A lone aspartate sat on a helix at the target site, the only charged residue on a surface rich in isoleucine. The target was a DUF4258 domain-containing protein from a Hydrogenedentes bacterium, possibly just one domain of it, and the design was an 83-residue minibinder.

Target sequence: MRVQSFMGKATLEGLHQMDILINDWIKKNKPKIIQINQCPCTIIRHDGRDQETIIVITILYEESESKEW

Starting binder: SSERVFLQSEGVGALILQTPDGVVLQIFARDEDGDLVMRSRLLPGISLEEAEEEIENAEATYEALERAMEELEERARRRARRR

A model of the two together, with the target as the first chain:
């Protein structure tokens, strides 16, 4: 049982880039996904001008049986 | 701070998360080749309950979930224009 994490900004572009990374990883590794969790984290910069929400995706999965070594 | 995980059938479902910037909806399903595909959207002005209702009413196919997501996006755009 293994864990893979991804993150992206909660913006149109950020979520799109995260989707690309996740989908590419799935296609390459063909994991047997058990559970997907998402957790928001808000980052506030020290200068106080910018506030961004980051989404962390954590995927709990098993490797394909043919890849076990 | 609420999360909803909605699974309708094998490898088809959605994740709904409330964030300070709005609801984040992720849908996932298998495409014609059997590969799992995900799409994520930020839906400002959409409540968690609204997103859950649309997902629960959708058929358990990628196309139906995508249409539900698009409906929620259009609703969000309309509300942004009126406010």
């Amino acid at each position: 049982m293994r864990v893979q994490s991804f993150m992206g900004k909660a913006t149109l572009e950020g979520l799109h880039q995260m989707d690309i990374l996740i989908n590419d990883w799935i296609k390459k590794n063909k994991p047997k996904i058990i559970q997907i969790n998402q957790c928001p984290c808000t980052i506030i910069r020290h200068d106080g001008r910018d506030q961004e929400t980051i989404i962390v995706i954590t995927i709990l999965y098993e490797e394909s049986e043919s890849k076990e070594w | 701070s609420s999360e909803r995980v909605f699974l309708q059938s094998e490898g088809v479902g959605a994740l709904i998360l409330q964030t300070p910037d709005g609801v984040v909806l992720q849908i996932f399903a298998r495409d014609e080749d059997g590969d799992l595909v995900m799409r994520s959207r930020l839906l400002p002005g959409i409540s968690l309950e609204e997103a859950e209702e649309e997902i629960e009413n959708a058929e358990a196919t990628y196309e139906a979930l995508e249409r539900a997501m698009e409906e929620l996006e259009e609703r969000a755009r309309r509300r942004a224009r009126r406010r």

Every structure, and every verdict on whether an edit helped, hurt or left binding alone, was computed rather than measured. Each step edited the incumbent, meaning the best design so far, and was compared with it.

Step 1, L17F+Q26F+L36Y+S40K, came out behind in the prediction. It put three aromatic rings and a lysine on the binder's strands. Neither this variant nor the starting design had a reliable placement on the target, so there were no contacts to explain the loss.

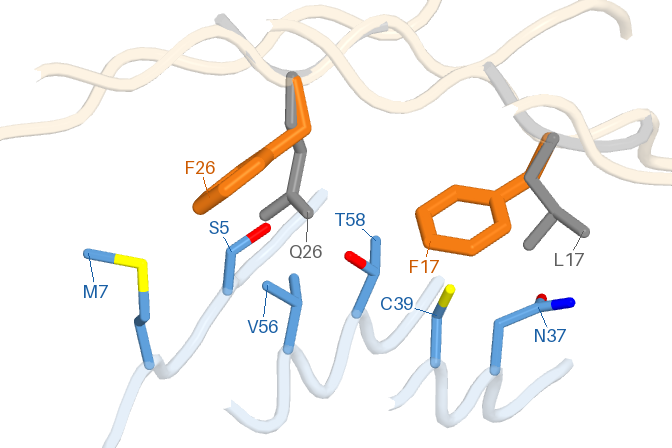
L17F+Q26F near target Met7, Asn37 and Val56, with the old binder laid onto the new pose, old side chains gray, new ones orange and target residues blue. The close-ups each come from a single predicted structure, whose polar contacts are dashed; the text goes by what most predictions agree on, which may be fewer bonds.

Step 2, V24Y+Q26V+M38N, also finished behind. The binder's third strand gained a ring and a branched side chain, while its fourth traded methionine for a polar amide. The binding mode remained uncertain, as did the cause.

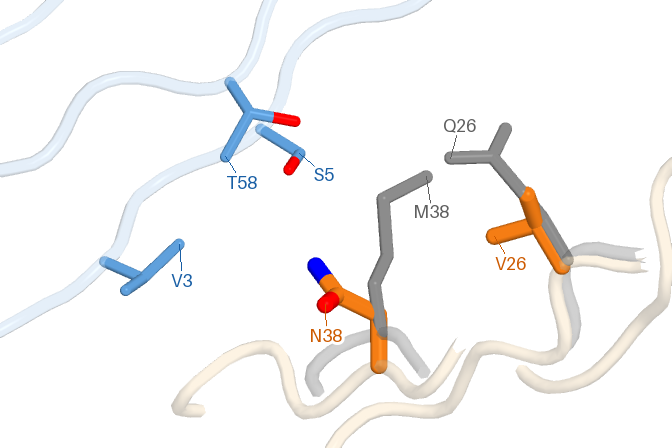
M38N+Q26V near target Val3, Ser5 and Thr58, with the old binder laid onto the new pose.

In step 3, E3S came out about level. Removing a negative charge from the binder's first strand did not settle it on the target, and the starting design remained the incumbent.

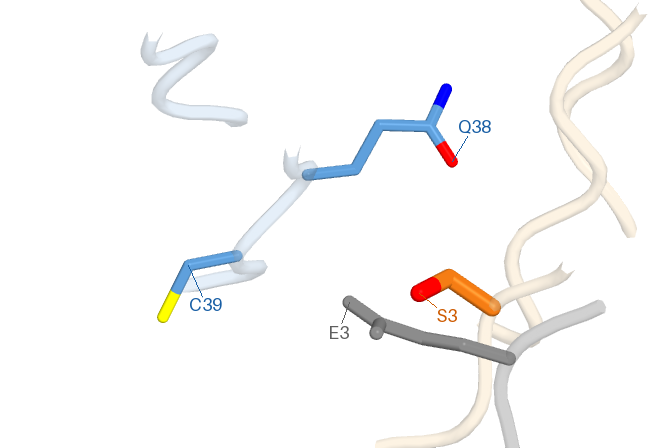
E3S beside target Gln38 and Cys39.

The prediction put step 4, L15F+D35M+S40K+L42M, behind. A ring went onto the binder's second strand and three long, flexible side chains onto its fourth, again without a trustworthy pose to interpret.

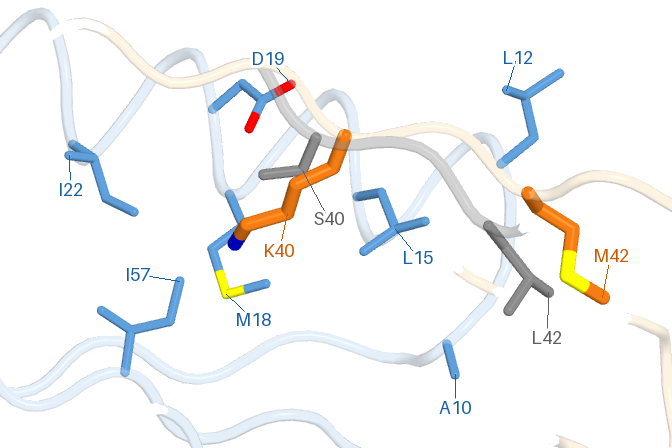
S40K+L42M near target Leu15, Met18 and Asp19.

Step 5, L15A, came out ahead and became the incumbent. The binder now had a credible pose, with Ala15 on its second strand resting against target Gln38. Since the edit came alone, the credit was its own. Leucine may have been too bulky to let the surfaces meet, a reading consistent with the phenylalanine tried there in step 4.

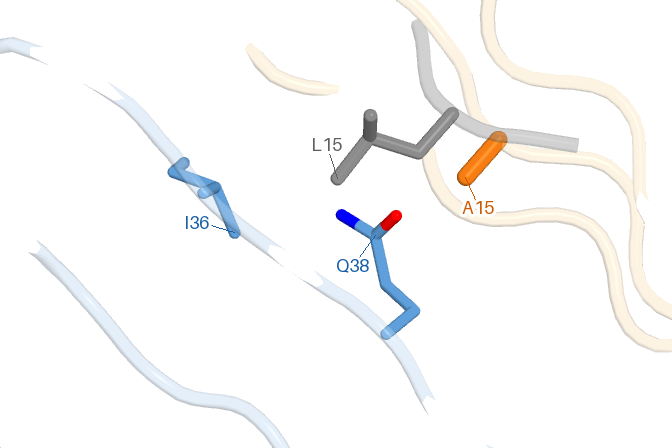
L15A beside target Ile36 and Gln38.

Step 6, F6I+F28M+M38F+R39Y, moved ahead in the prediction, and all four edits were carried forward. On the binder's third strand, Phe28 had touched target Ile36, whereas the more flexible Met28 reached Ile33 too. On the fourth, binder Met38 had lain against target Ile22 and Ile36. Its replacement, Phe38, met target Asp19, Ile22 and Ile57 and kept the backbone hydrogen bond to Asn23.

Binder position 6 made no lasting contact either way, position 39 still only grazed target Asp19, and binder Ser40 lost its packing against target Leu15. A better fit among the target's isoleucines was a plausible source of the gain, but no edit was isolated.

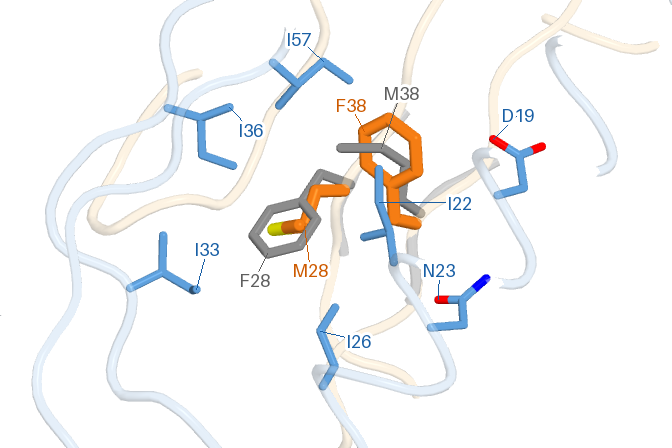
M38F+F28M among target Asp19, Ile22, Ile33, Ile36 and Ile57.

With L36W+S40Y+R41I+L42Y, step 7 fell far behind. In the incumbent's fourth strand, Leu36 sat against target Ile26 and Ile33, while binder Ser40 hydrogen-bonded to target Asp19 and binder Arg41 formed a salt bridge with it. Binder Leu42 brushed target Ala10, Thr11 and Leu15. The variant had no dependable pose, perhaps because it replaced both of the aspartate's polar partners while crowding the strand with rings.

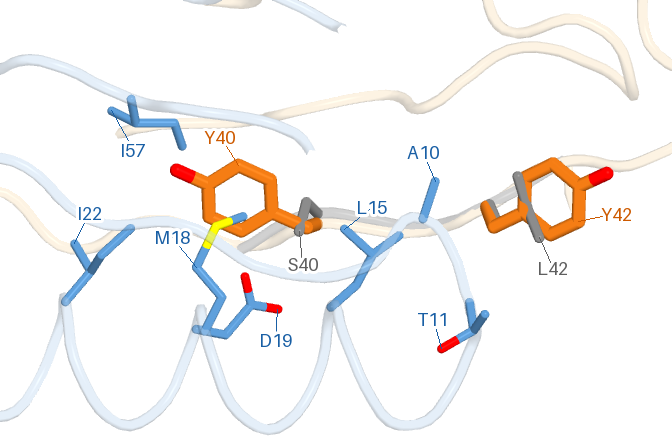
S40Y+L42Y near target Ala10, Leu15 and Asp19, with the variant laid onto the earlier design's pose.

Step 8, E3S+D31N+Y39R, came out far ahead in the prediction and took over as incumbent. The contacts explained little. Binder Ser3 lost the glutamate's faint touch on target Gln38, binder position 31 stayed out of contact, and the restored Arg39 skimmed target Asp19 just as tyrosine had.

All three edits made the binder's net charge more positive, and arginine near the aspartate may have added electrostatic attraction. E3S alone had changed little in step 3, but that was in a design without a settled pose, so the credit stayed with the group.

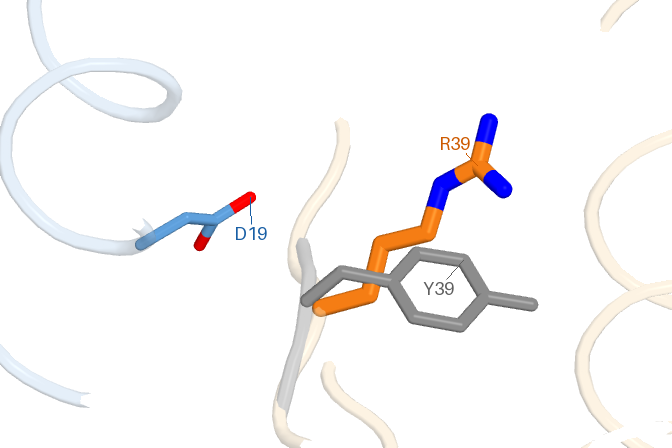
Y39R beside target Asp19.

G11F+P20S+D21N+M28I left step 9 far behind. Binder Gly11, in a loop, had lightly touched target Ile33, Ile34 and Ile36, but phenylalanine held none of them. Binder Ile28 kept target Ile36 and lost Ile33. In another binder loop, Ser20 exchanged proline's packing on target Gln51 for a hydrogen bond to Thr53, and binder Asn21 bonded to the backbone of target Ala10.

Elsewhere, binder Val24 and Leu42 gained target Ile55 and Thr11 respectively, while binder Phe38 lost target Ile57. The new contacts apparently did not make up for the lost packing.

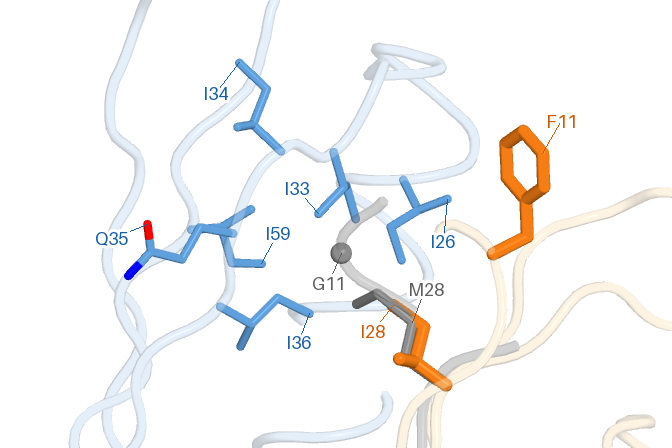
M28I+G11F near target Ile33, Ile34 and Ile36.

Step 10, R4S+S9E+L17V, also landed far behind in the prediction. Binder positions 4 and 9 had no stable contacts before or after. On the binder's second strand, Leu17 had spanned target Gln38 and Ile55, whereas the shorter valine met Ala10, Leu15 and Ile55 in a shifted pose. Binder Thr19 moved from target Thr53 to Ala10, and the binder's first strand picked up target Gln38 and Pro40. Meanwhile, binder Met28 and Phe38 lost target Ile33 and Ile57 respectively.

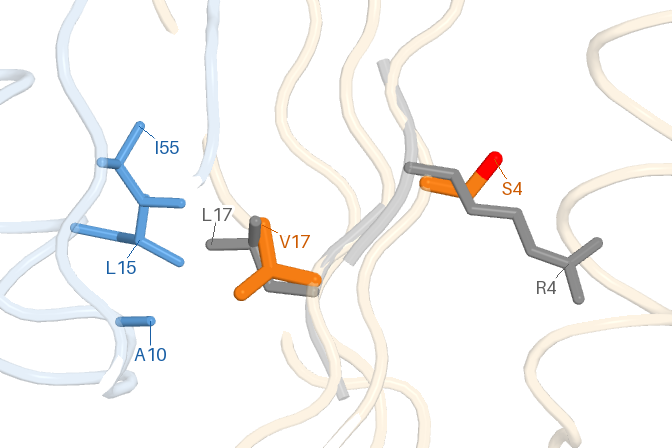
L17V+R4S with target Ala10, Leu15 and Ile55, the old binder laid onto the new pose.

In step 11, R4S+L17V+E56A trailed by a similarly wide margin. Position 56, on the binder's first helix, had no regular contact with the target. Binder Val17 found the same partners as in step 10, the pose shifted again, and binder Thr19, Leu36 and Phe38 lost target Thr53, Ile33 and Ile57 respectively. The repetition cast suspicion on the two shared edits.

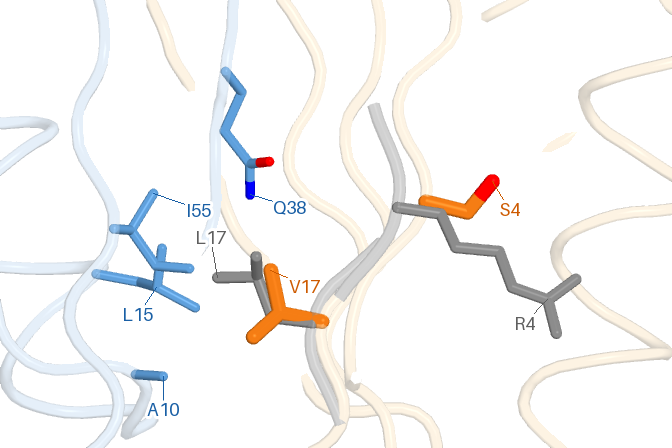
L17V+R4S with target Ala10, Leu15, Gln38 and Ile55, the old binder laid onto the new pose.

Step 12, R4S alone, came out roughly even and was not kept. Neither side chain at this first-strand position engaged the target. That left L17V as the likeliest cause of the previous two losses: valine is hydrophobic too, but it branches closer to the backbone and probably lacked the necessary reach.

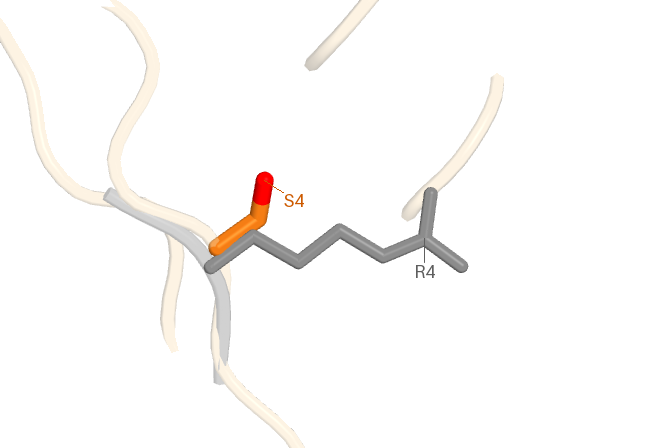
R4S, with no target residue close enough to be drawn.

Step 13, L17V+D21Y+R39H, came out behind. This time binder Val17 touched target Gln38 and Pro40 but lost Ile55, so it again failed to span leucine's two partners. Binder Tyr21 packed against target Ala10 and Thr53, which aspartate had only brushed, and binder Pro20 and Val24 added contacts. Binder His39 stayed at the fringe of target Asp19, but binder Arg41 lost its salt bridge there, which may also have counted against the design.

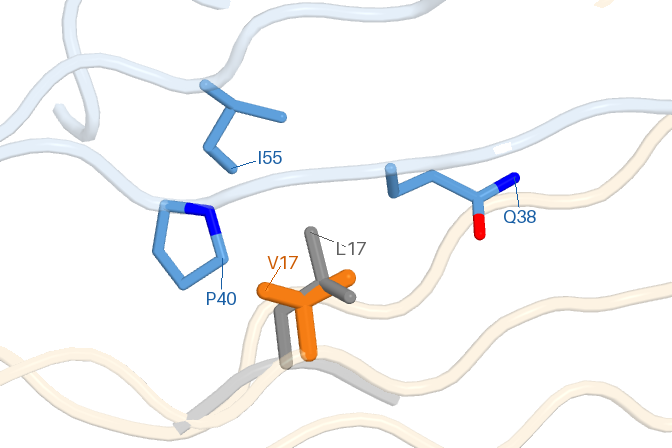
L17V beside target Gln38, Pro40 and Ile55.

The prediction placed step 14, T19E+V23G+R41G+E73R, far behind. Binder Thr19 had rested on target Thr53 and binder Arg41 had paired with target Asp19, while the other two positions had no steady partners. Afterward, no reliable pose remained. Removing the salt bridge and putting two flexible glycines into strands could both have hurt, though their effects could not be separated.

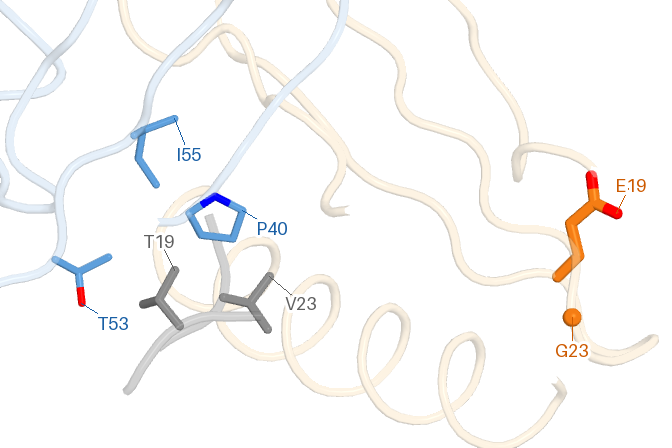
T19E+V23G near target Pro40, Thr53 and Ile55, with the variant laid onto the earlier design's pose.

Step 15 brought L17F+T19L+P20H+L36I and ended far behind. Binder Phe17 kept target Gln38 and Ile55 and added Pro40, binder Leu19 still met target Thr53, and binder Val24 gained target Ile55. However, binder His20 lost proline's contact with target Gln51, and binder Ile36 held target Ile26 without Ile33. Those losses, or a loop loosened by removing proline, may have outweighed the extra packing.

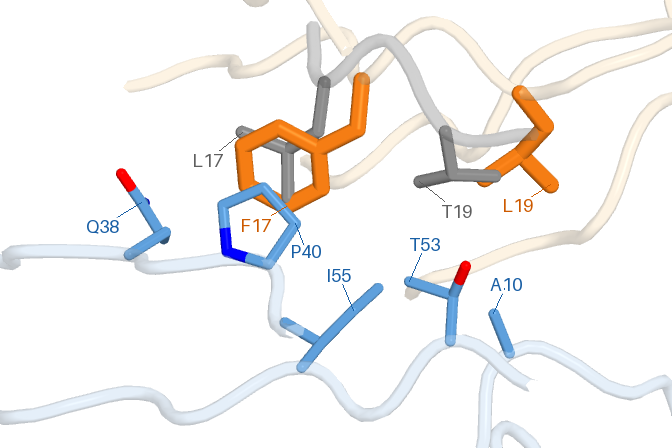
L17F+T19L near target Gln38, Pro40, Thr53 and Ile55.

P20F+D21N+L36A+L42K, in step 16, came out far behind in the prediction. Binder Phe20 lay against target Gln51 and Glu52, binder Asn21 had no lasting contact, and binder Lys42 hydrogen-bonded to the backbone of target Ala10. Binder Leu17 slid from target Gln38 to Pro40. Like isoleucine before it, binder Ala36 reached target Ile26 but not Ile33, suggesting that leucine's shape mattered there, although it was never edited alone.

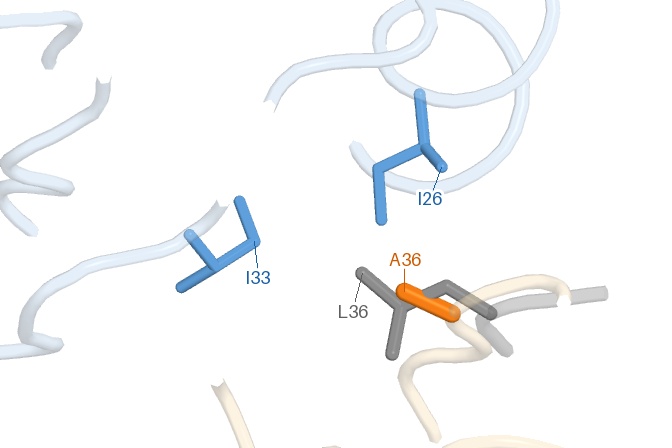
L36A beside target Ile26 and Ile33.

Step 17, A15N+P20H+V37Q+R39N, finished far behind as well. Binder Asn15 still met target Gln38, and binder His20 hydrogen-bonded to target Gln51 in place of proline's packing. Binder positions 37 and 39 remained marginal, by target Asn23 and Asp19. Binder Gln26 gained packing and a hydrogen bond with target Gln38, while binder Leu17 traded target Ile55 for Pro40. Renewed bulk at binder position 15 or the loss of Arg39's charge might have contributed.

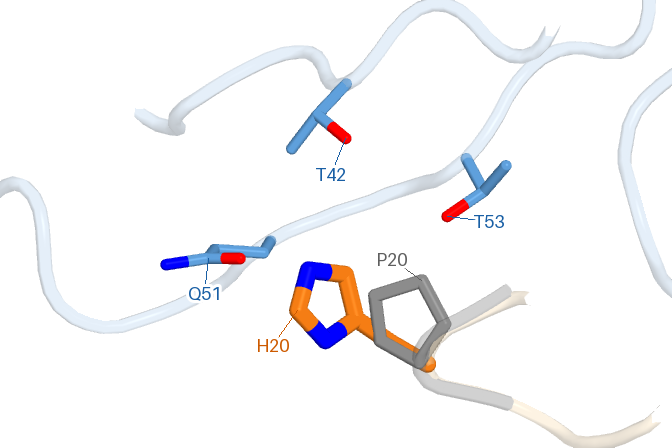
P20H near target Thr42, Gln51 and Thr53.

In step 18, V5Q+E10L+G11N fell behind the incumbent. Binder Val5 had grazed target Gln38, whereas glutamine hydrogen-bonded to the backbone of target Ile36. Binder Leu10 only skimmed target Ile33 and Ile34, binder Asn11 lost glycine's light contacts, and binder Leu36 came off target Ile26. Once more, a new hydrogen bond seemed a poor exchange for hydrophobic packing.

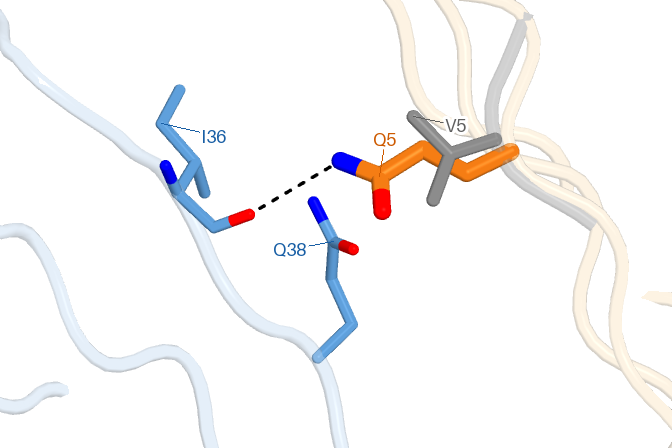
V5Q beside target Ile36 and Gln38.

The best design overall was the one from step 8, carrying E3S+F6I+L15A+F28M+D31N+M38F. It came out far ahead of the start, with a confidently predicted interface.

Final binder: SSSRVILQSEGVGAAILQTPDGVVLQIMARNEDGDLVFRSRLLPGISLEEAEEEIENAEATYEALERAMEELEERARRRARRR

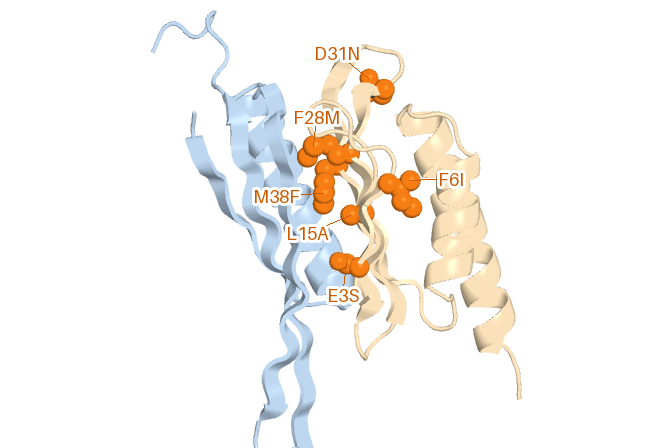
The whole final complex, with the target pale blue, the binder pale orange and side chains that differ from the start as orange spheres.

The predictions favored a binder sheet whose hydrophobic side chains matched the target's isoleucines in reach and shape. Binder Leu17 spanned target Gln38 and Ile55, binder Met28 covered target Ile33 and Ile36, binder Leu36 bridged target Ile26 and Ile33, and binder Phe38 met target Ile22 and Ile57. Binder Thr19, Pro20 and Val24 added packing on target Thr53, Gln51 and Leu15 respectively. The cleanest evidence was for a small residue, alanine, at binder position 15. Around target Asp19, the favored binder offered a hydrogen bond from Ser40, a salt bridge from Arg41 and nearby positive charge from Arg39.

On the binder, the predictions argued against bulk at 15, valine at 17, replacing Gly11, Pro20 or Leu36, and stripping away the aspartate's partners. Most of those warnings came from grouped edits, so they were less certain than the preference for Ala15.